# Tuning an antibody against a GIY-YIG nuclease family protein

The target is a GIY-YIG nuclease family protein from Flavobacteriales, possibly just one domain of it. The binder is an antibody Fv, made of a heavy variable domain (VH) and a light one (VL). All structures and binding effects here are computed estimates that only experiments could confirm.

Target sequence: MEGFYTYMIYSEKSDIMYKGYSQNVELRLRAHNEGRSRYTRNKGPWVLVYLRKFASKEEALRHEKYLKVQNRPYLKWLVKTPQNELL

Starting design: VH: EVQLVESGGGLVQPGGSLRLSCVASGFTISNYQMNWVRQAPGKGLEWLSYITARTGFTYYADSVKGRFTISRDNAKNSMYLQMNSLRAEDTAVYYCVRVEVEVEDFVLSYHIDSWGQGTLVTVSS VL: DIVMTQSPLSLPVTPGEPASISCRSSQSLLINGNNYLDWYLQKPGQSPQLLIYLVSNRASGVPDRFSGSGSGTDFTLKISRVEAEDVGVYYCMQSLQPYTFGQGTRLEIK

Modelled complex:
């Protein structure tokens, strides 16, 4: 299903919580895990931990930018909240 | 007690369509992630699709993406699988399953805690 | 995709004897201190049922003769003394999304 999504993925290997935007999270996660994304290449494997849909691309990109400046404890808390559509 | 009852299976020709239903009782279907899993005769289990509890985000296995559609009707406490462009390899028992989603620190795990009885779909010319 | 490989695929046992089923994943299931591996049992003529989750936690109502162990890529389900009601097909599953199942191990009384 297409839409405007902000997501977070985690890799045990690199201990990175990567934040991104996509209209198709299924394809984007596959690209990350197959090494077809510059910033996550060779740092996987990746698991999806956060997903949130927005009404517009602009809102989703704003949320992505917001997540990129938050600390790890905040992000761990966010995953447990109703804002996480994976729950 | 928790029950999931599938219906709508049957014999269909290749290229045909079928709509499966799953009626839930003993719990509110919109409070859980719901999934479809199938099992070809004499074979193992294959996950097909899920729909998330709160917002109804849908996700599909590559084998069925573009042909199958999962949906939910909260008023009827029911889930559906619309199957189009059916092929012989879609012949299977189809299970409706309930998933408990848990957060282990910040990583999610997905455990199937309830299975329906299954409904048989046979795709044959 | 994470491929789950079970061994053996067929396991004839004598009642009262132990049984052991192996499951190997194509990539580590260890993430942040937890291993995301579940076991399901499908008895003859029935739907599958959850047996063990996160490697070693027995689901409600599962007898303590069932135990699970392992980490990373190698996991084991053990039955300390097999009973007639234990016959069926055992599946391992990685409990991250999307799911992948092992091909199954058929446990039979010989």
């Amino acid at each position: 299903m297409e839409g405007f999504y902000t997501y977070m993925i985690y890799s045990e290997k690199s201990d990175i919580m990567y934040k991104g935007y996509s209209q198709n999270v299924e394809l984007r996660l596959r690209a990350h895990n197959e090494g077809r994304s510059r910033y996550t290449r060779n740092k996987g494997p990746w698991v999806l931990v956060y997903l949130r849909k927005f009404a517009s691309k602009e809102e989703a990109l704003r949320h992505e930018k917001y997540l990129k400046v938050q600390n790890r404890p905040y992000l761990k808390w966010l995953v447990k909240t109703p804002q996480n559509e994976l729950l | 007690e928790v029950q999931l009852v599938e219906s709508g299976g049957g014999l269909v020709q290749p290229g045909g369509s079928l709509r499966l239903s799953c009626v839930a009782s003993g719990f509110t279907i919109s409070n859980y992630q719901m999934n479809w899993v199938r099992q070809a005769p004499g074979k193992g289990l294959e996950w097909l699709s899920y729909i998330t509890a709160r917002t109804g985000f849908t996700y599909y296995a590559d084998s069925v993406k573009g042909r199958f559609t999962i949906s939910r009707d909260n008023a009827k406490n029911s889930m559906y699988l619309q199957m189009n462009s059916l092929r012989a390899e879609d012949t299977a028992v189809y299970y409706c399953v309930r998933v408990e989603v848990e957060v282990e620190d910040f990583v999610l795990s997905y455990h199937i805690d309830s299975w329906g009885q299954g409904t048989l779909v046979t795709v044959s010319s | 995709d994470i491929v789950m490989t079970q061994s053996p695929l067929s396991l004839p046992v004598t009642p009262g004897e132990p049984a052991s089923i192996s499951c190997r994943s194509s990539q580590s299931l260890l993430i942040n201190g937890n291993n995301y591996l579940d076991w399901y049992l499908q008895k003859p003529g029935q739907s599958p049922q959850l047996l063990i989750y996160l490697v070693s936690n027995r689901a409600s109502g599962v007898p303590d003769r069932f135990s699970g162990s392992g980490s990373g890529t190698d996991f084991t389900l053990k039955i300390s003394r097999v009973e007639a009601e234990d016959v069926g097909v055992y599946y391992c599953m990685q409990s991250l999304q999307p799911y992948t199942f092992g091909q199954g191990t058929r446990l039979e009384i010989k």

Numbering runs sequentially along each chain, without an antibody scheme. Binder residues are marked VH or VL, and the rest belong to the target.

The starting design sits with VH Phe106, in CDR-H3, against the target's Tyr10, Met17, Lys76 and Val79. Beside it, VH Asp105 forms a salt bridge with Lys76, while VH Leu108 and VH Val101 meet Leu86 and Leu87 in the target's tail. In CDR-H2, VH Arg54 hydrogen-bonds to the backbone of Pro82, VH Thr55 to Glu85, and VH Phe57 rests on Tyr5 and Leu51. VH Tyr59 lies against Glu26, and two framework residues add salt bridges, VH Asp62 to Arg30 and VH Lys65 to Glu26. The light chain touches Tyr10, Glu12, Pro45 and Val47.

Each mutant is built on, and compared with, the best design so far, called the working design.

Mutant 1. VL N32L replaces a CDR-L1 asparagine whose backbone hydrogen-bonds to Glu12. The predicted effect is neutral, and the working design stays as it is. Leucine keeps the hydrogen bond, which needs no particular side chain, and also leans on Tyr10. That extra nonpolar contact apparently adds little by itself.

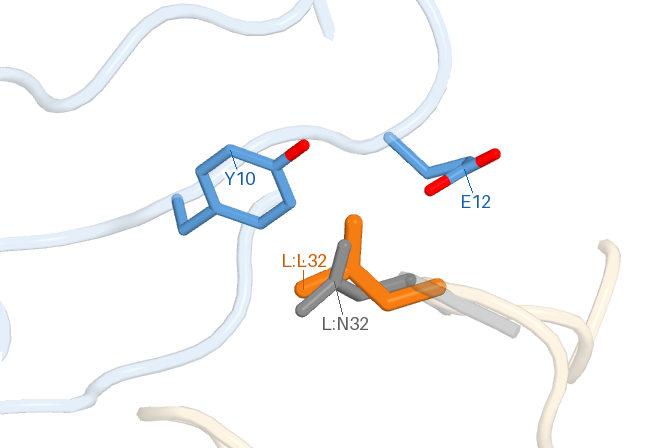
VL N32L beside Tyr10 and Glu12, with the old side chain in gray, the new one in orange and target residues in blue. Here and below, any dashes link polar atoms that lie close in one sampled model; the text follows the consensus of the predictions, so the two can differ.

Mutant 2. This combines VH T52E, VH D105Y, VH V107I and VL L96I. VH Thr52 grazes Glu85, VH Asp105 pairs with Lys76, VH Val107 brushes Tyr10, Val47 and Val49, and VL Leu96 rests on Val47. The predicted effect is strongly negative. The antibody can no longer be placed reliably, so its new contacts are unknown. Losing a salt bridge and putting a negative charge near Glu85 are both plausible costs, but neither is tested alone.

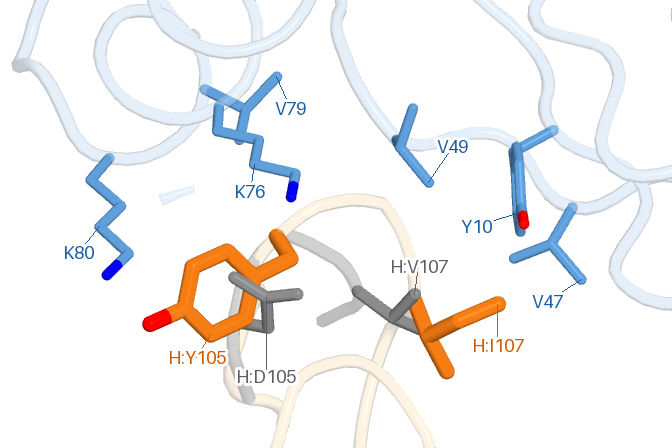
VH D105Y and VH V107I with the target's Tyr10, Val47, Val49, Lys76, Val79 and Lys80.

Mutant 3. VH F106Y adds a hydroxyl to the ring lying among Tyr10, Met17, Lys76 and Val79. Here the predicted effect is negative. Tyrosine keeps all those neighbors and even forms a hydrogen bond with Tyr10, so the contacts alone do not explain the setback. Perhaps the bond fails to repay the cost of stripping water from a hydroxyl in a mostly nonpolar site.

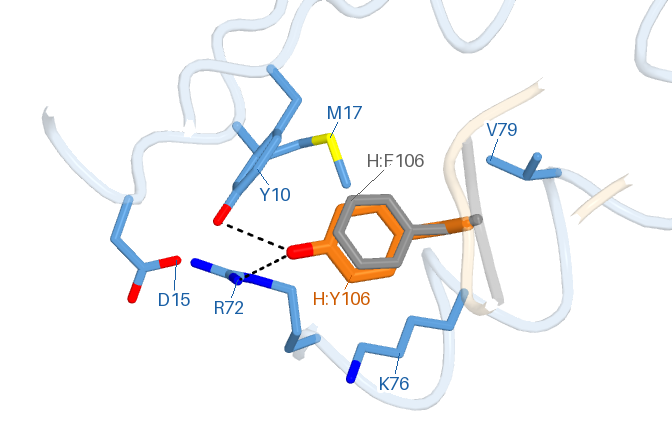
VH F106Y among the target's Tyr10, Asp15, Met17, Arg72, Lys76 and Val79.

Mutant 4. VH Y50D comes with VL Q27V, VL L30F and VL I31Q. VH Tyr50 has no consistent target contact, VL Gln27 lies against Pro45, VL Leu30 just reaches Glu12, and VL Ile31 sits on Tyr10 and Val47. Together they have a strongly negative predicted effect, and no dependable binding geometry emerges. Glutamine may suit the nonpolar Tyr10 and Val47 surface poorly, though any of the other mutations could contribute.

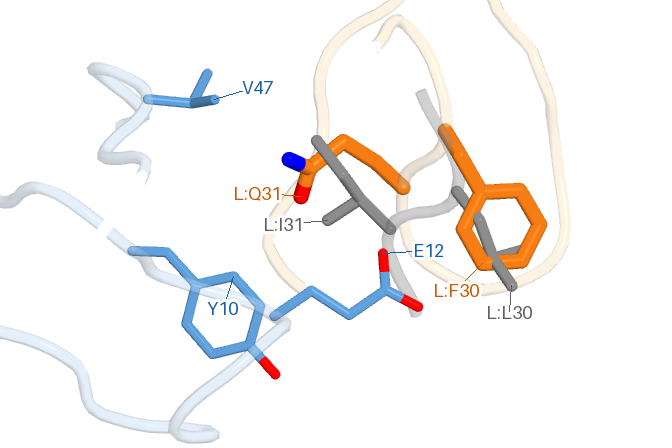
VL I31Q and VL L30F near the target's Tyr10, Glu12 and Val47.

Mutant 5. VH F106L trades the ring touching Tyr10, Met17, Lys76 and Val79 for a smaller, branched side chain. The predicted effect is negative by a wide margin. Leucine loses Val79 and picks up Arg72. The light chain's contacts shift too, with VL Leu96 leaving Val47 and VL Asn32 touching and hydrogen-bonding to Tyr10. In this particular design, leucine may fill the site less well and let the interface settle differently.

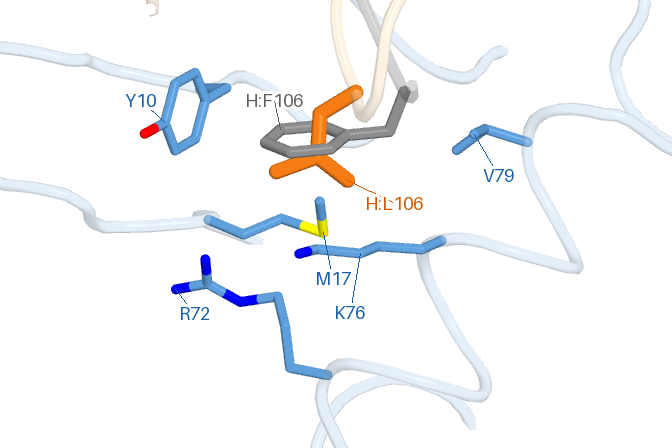
VH F106L with the target's Tyr10, Met17, Arg72, Lys76 and Val79.

Mutant 6. This combines VH F57Y, VH V99A, VH E104Q and VL N32L. VH Phe57 rests on Tyr5 and Leu51, VH Val99 and VH Glu104 make no lasting target contact, and VL Asn32 has its backbone bond to Glu12. The predicted effect is positive, and all four mutations enter the working design. VH Tyr57 keeps the same partners, while VL Leu32 again adds Tyr10. Elsewhere, VH Thr52 and VH Tyr110 gain hydrogen bonds to the backbone of Glu85 and Leu86 respectively, VH Phe106 reaches Val49, and VL Leu96 leaves Val47. The loops may be seated better against the target's tail. No single mutation can take the credit, and VL N32L alone makes no clear difference.

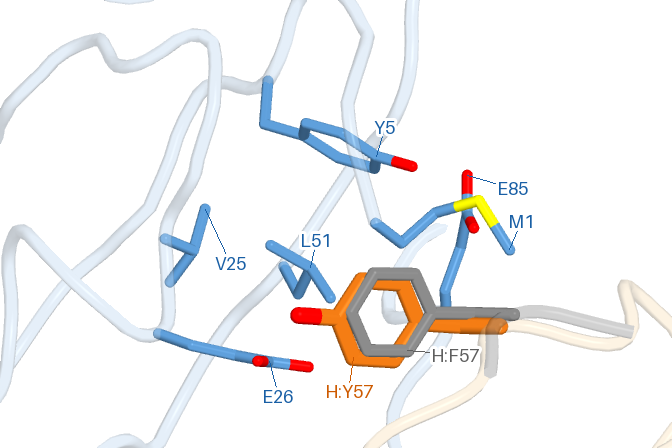
VH F57Y with the target's Met1, Tyr5, Val25, Glu26, Leu51 and Glu85.

Mutant 7. The mutations are VH T55N, VH V107L, VL I31N and VL L32V. VH Thr55 hydrogen-bonds to Glu85, VH Val107 grazes Val49, VL Ile31 covers Tyr10 and Val47, and VL Leu32 contacts Tyr10 and Glu12. A large negative effect is predicted. The modelled complex is too uncertain to read contacts from. Shortening both light-chain residues on Tyr10, and making one polar, could weaken that patch, although the VH changes may matter too.

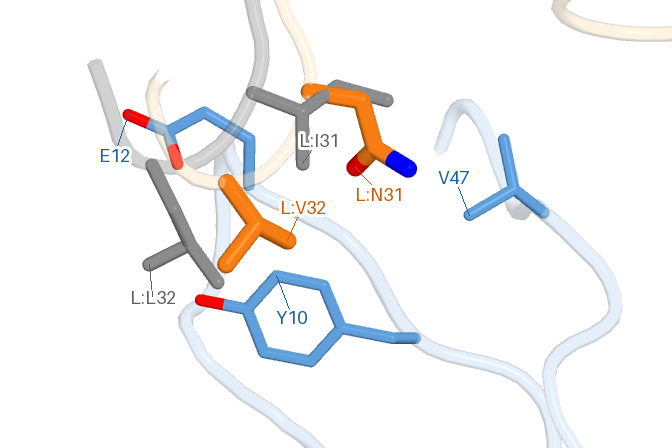
VL L32V and VL I31N, laid onto the earlier design's pose, beside the target's Tyr10, Glu12 and Val47.

Mutant 8. VL I31N alone puts an amide in place of the isoleucine on Tyr10 and Val47. Its predicted effect is strongly negative. Asparagine still touches Tyr10 but loses Val47, and the return of VL Leu96 to Val47 does not compensate. The likely lesson is that this surface favors a nonpolar side chain spanning both residues. This mutation could also account for much of the previous result.

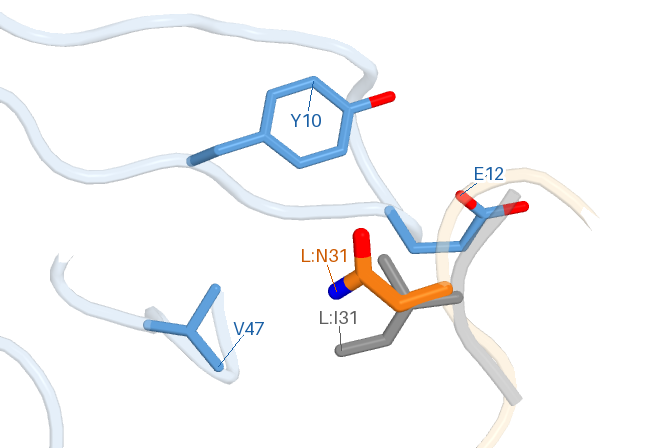
VL I31N with the target's Tyr10, Glu12 and Val47.

Mutant 9. VH Y50N, VH V103F, VH L108F and VH Y110W arrive together. VH Tyr50 now brushes Leu86, VH Val103 lies against Lys80, VH Leu108 rests on Leu86, and VH Tyr110 hydrogen-bonds to the Leu86 backbone. The predicted effect is sharply negative. Yet the new rings touch plenty: VH Phe103 meets Lys80 and Leu87, VH Phe108 meets Val49, Val79, Leu86 and Leu87, and VH Trp110 meets Leu87. CDR-H2 also gains contacts with the tail. However, the hydrogen bond to Leu86 disappears, VH Phe106 loses Val49, and VH Asn50 has no stable target partner. The added bulk may push CDR-H3 out of a better fit.

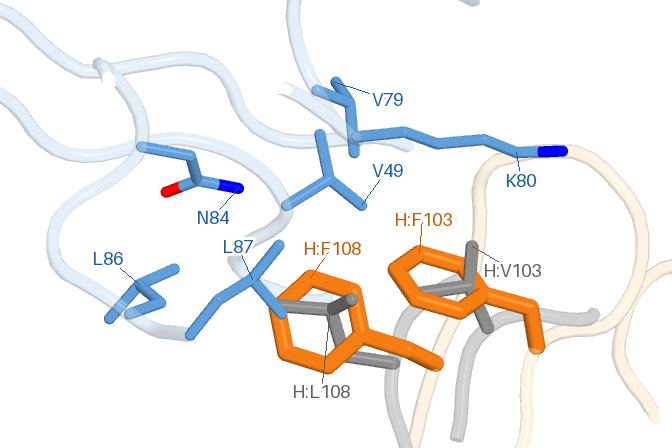
VH L108F and VH V103F with the target's Val49, Val79, Lys80, Asn84, Leu86 and Leu87.

Mutant 10. VH F106G removes the side chain that contacts Tyr10, Met17, Val49, Lys76 and Val79. This has a strongly negative predicted effect. Glycine only skims Val49, Lys76 and Val79, and VL Ile31 loses Val47. Other residues pick up contacts, including VH Leu108 on Val49, without making up the loss. Glycine probably leaves the hydrophobic site unfilled and may also loosen the loop.

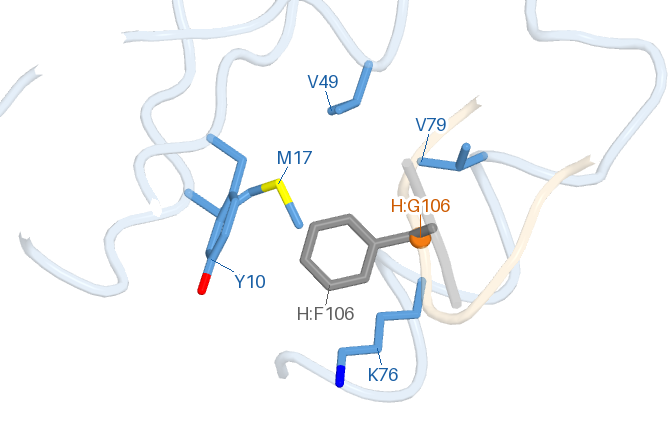
VH F106G among the target's Tyr10, Met17, Val49, Lys76 and Val79.

Mutant 11. VL I31E introduces a negative charge where isoleucine meets Tyr10 and Val47. The effect is predicted to be strongly negative, with no trustworthy placement of the antibody. A carboxylate is costly to bury against nonpolar groups, and nearby Glu12 may repel it. That reading agrees with the asparagine result at this position.

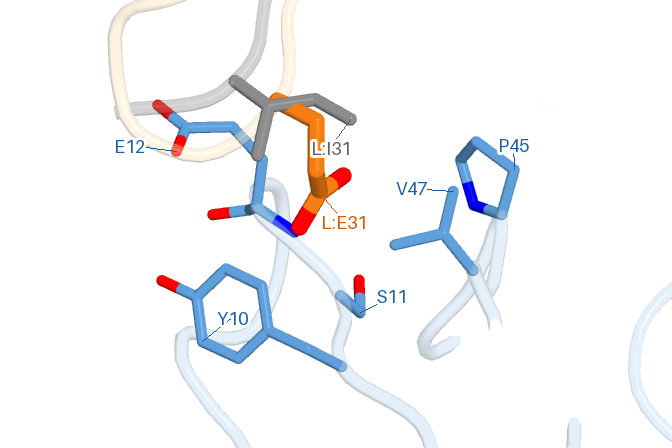
VL I31E, laid onto the earlier design's pose, near the target's Tyr10, Ser11, Glu12, Pro45 and Val47.

Mutant 12. VH F106W enlarges the ring that sits among Tyr10, Met17, Val49, Lys76 and Val79. The predicted effect is about neutral, so the working design keeps phenylalanine. Tryptophan exchanges Val49 for Arg72, while VH Leu108 gains Val49 and Leu87. The site seems able to accommodate a larger, mostly nonpolar ring without rewarding it.

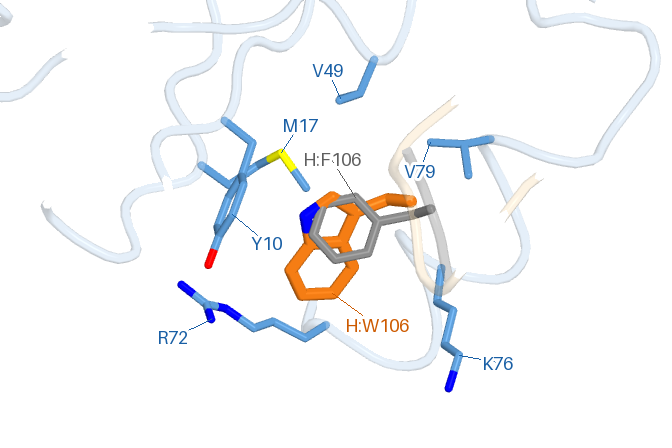
VH F106W with the target's Tyr10, Met17, Val49, Arg72, Lys76 and Val79.

Mutant 13. VH F106L returns, now in a working design where the phenylalanine touches Val49 as well as Tyr10, Met17, Lys76 and Val79. This time the predicted effect is neutral, and the mutation is not kept. Leucine holds every partner except Val79, and VH Tyr110 loses its hydrogen bond to Leu86. The contrast with mutant 5 suggests that tolerance depends on the surrounding sequence. Here leucine reaches Val49, which may help offset its smaller size.

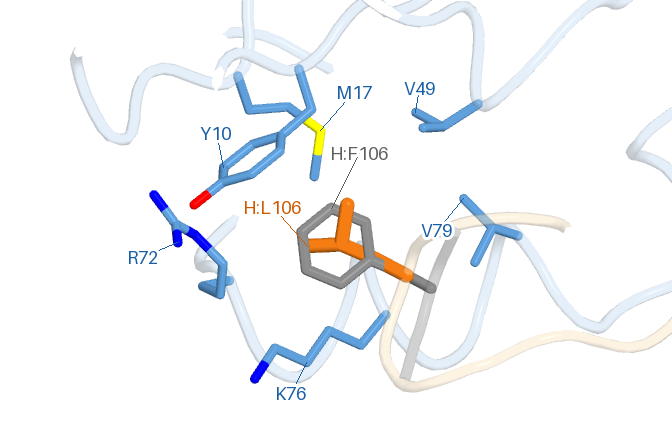
VH F106L with the target's Tyr10, Met17, Val49, Arg72, Lys76 and Val79.

Mutant 14. VH T58Y puts an aromatic ring in place of a CDR-H2 threonine that only grazes Met1 and Glu26. A positive effect is predicted, and this becomes the working design. VH Tyr58 lies against Met1, and its neighbors gain contacts too. VH Arg54 hydrogen-bonds to the Asn84 backbone, VH Tyr57 meets Glu26, and VH Tyr59 hydrogen-bonds to Arg30. Aromatic rings pair well with methionine, and this one may help settle the whole loop against the target.

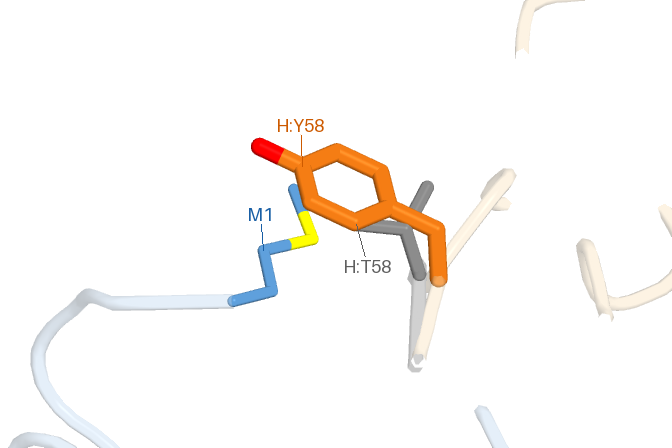
VH T58Y beside the target's Met1.

Mutant 15. This combines VH Y58T, VH F106L, VH V107A and VL I31F. VH Tyr58 rests on Met1, VH Phe106 contacts Tyr10, Met17, Val49, Lys76 and Val79, VH Val107 brushes Val49, and VL Ile31 covers Tyr10 and Val47. The predicted effect is large and negative. VH Thr58 and VH Ala107 make no consistent contact, and VH Leu106 loses Val49, which VL Phe31 adds to Tyr10 and Val47. VH Arg54 loses its hydrogen bonds to Pro82 and Asn84, and VH Tyr57 leaves Met1, although VH Thr55 gains a bond to Glu85. Undoing the favorable tyrosine probably explains part of the drop, but the other mutations' shares cannot be separated.

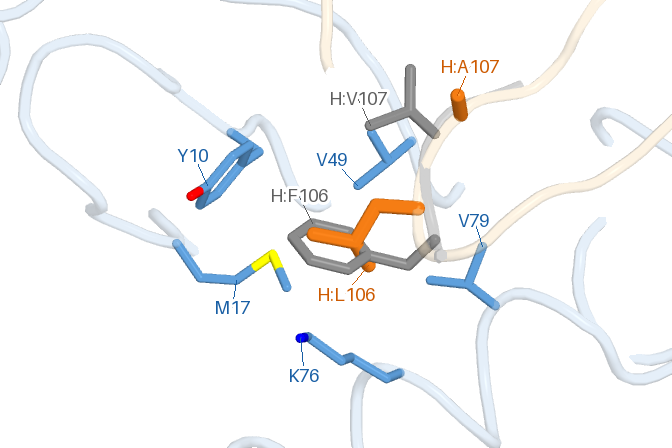
VH F106L and VH V107A with the target's Tyr10, Met17, Val49, Lys76 and Val79.

The best design overall is mutant 14, which carries VH F57Y, VH T58Y, VH V99A, VH E104Q and VL N32L. Relative to the start, their combined predicted effect is strongly positive, and the interface is modelled with confidence.

Final design: VH: EVQLVESGGGLVQPGGSLRLSCVASGFTISNYQMNWVRQAPGKGLEWLSYITARTGYYYYADSVKGRFTISRDNAKNSMYLQMNSLRAEDTAVYYCVRAEVEVQDFVLSYHIDSWGQGTLVTVSS VL: DIVMTQSPLSLPVTPGEPASISCRSSQSLLILGNNYLDWYLQKPGQSPQLLIYLVSNRASGVPDRFSGSGSGTDFTLKISRVEAEDVGVYYCMQSLQPYTFGQGTRLEIK

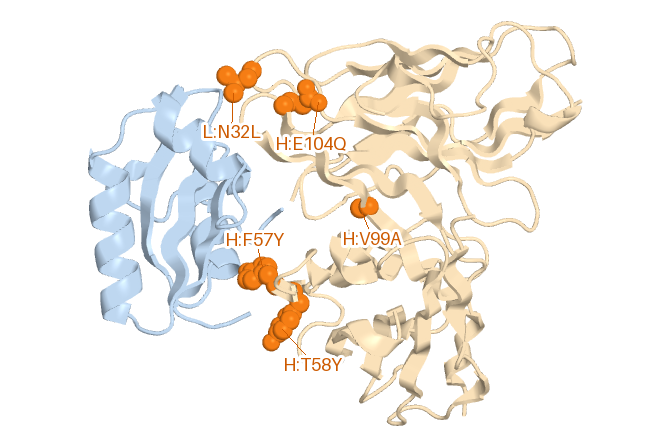
The whole final complex, with the target in pale blue, the binder in pale orange and side chains that differ from the start as orange spheres.

What does this target want from a binder? The predictions favor nonpolar cover around Tyr10 from both chains. At VH 106, facing Tyr10, Met17, Val49, Lys76 and Val79, they favor a large hydrophobic side chain. Phenylalanine and tryptophan do about equally well, leucine is tolerated in only one of two backgrounds, and tyrosine and especially glycine are best avoided. At VL 31 they favor isoleucine across Tyr10 and Val47, and strongly disfavor asparagine or glutamate.

Along CDR-H2, the predictions favor tyrosine at VH 58 against Met1, flanked in the best design by tyrosines that hydrogen-bond to Glu26 and Arg30. That design also keeps VH Asp105 and VH Asp62 opposite Lys76 and Arg30. It holds the tail's leucines with VH Val101 and VH Leu108, and its backbone with hydrogen bonds from VH Thr52, VH Arg54 and VH Tyr110. These supporting contacts are not tested individually, but they look worth preserving. Be wary of adding several bulky rings to CDR-H3 at once, since more contact does not always bring better predicted binding.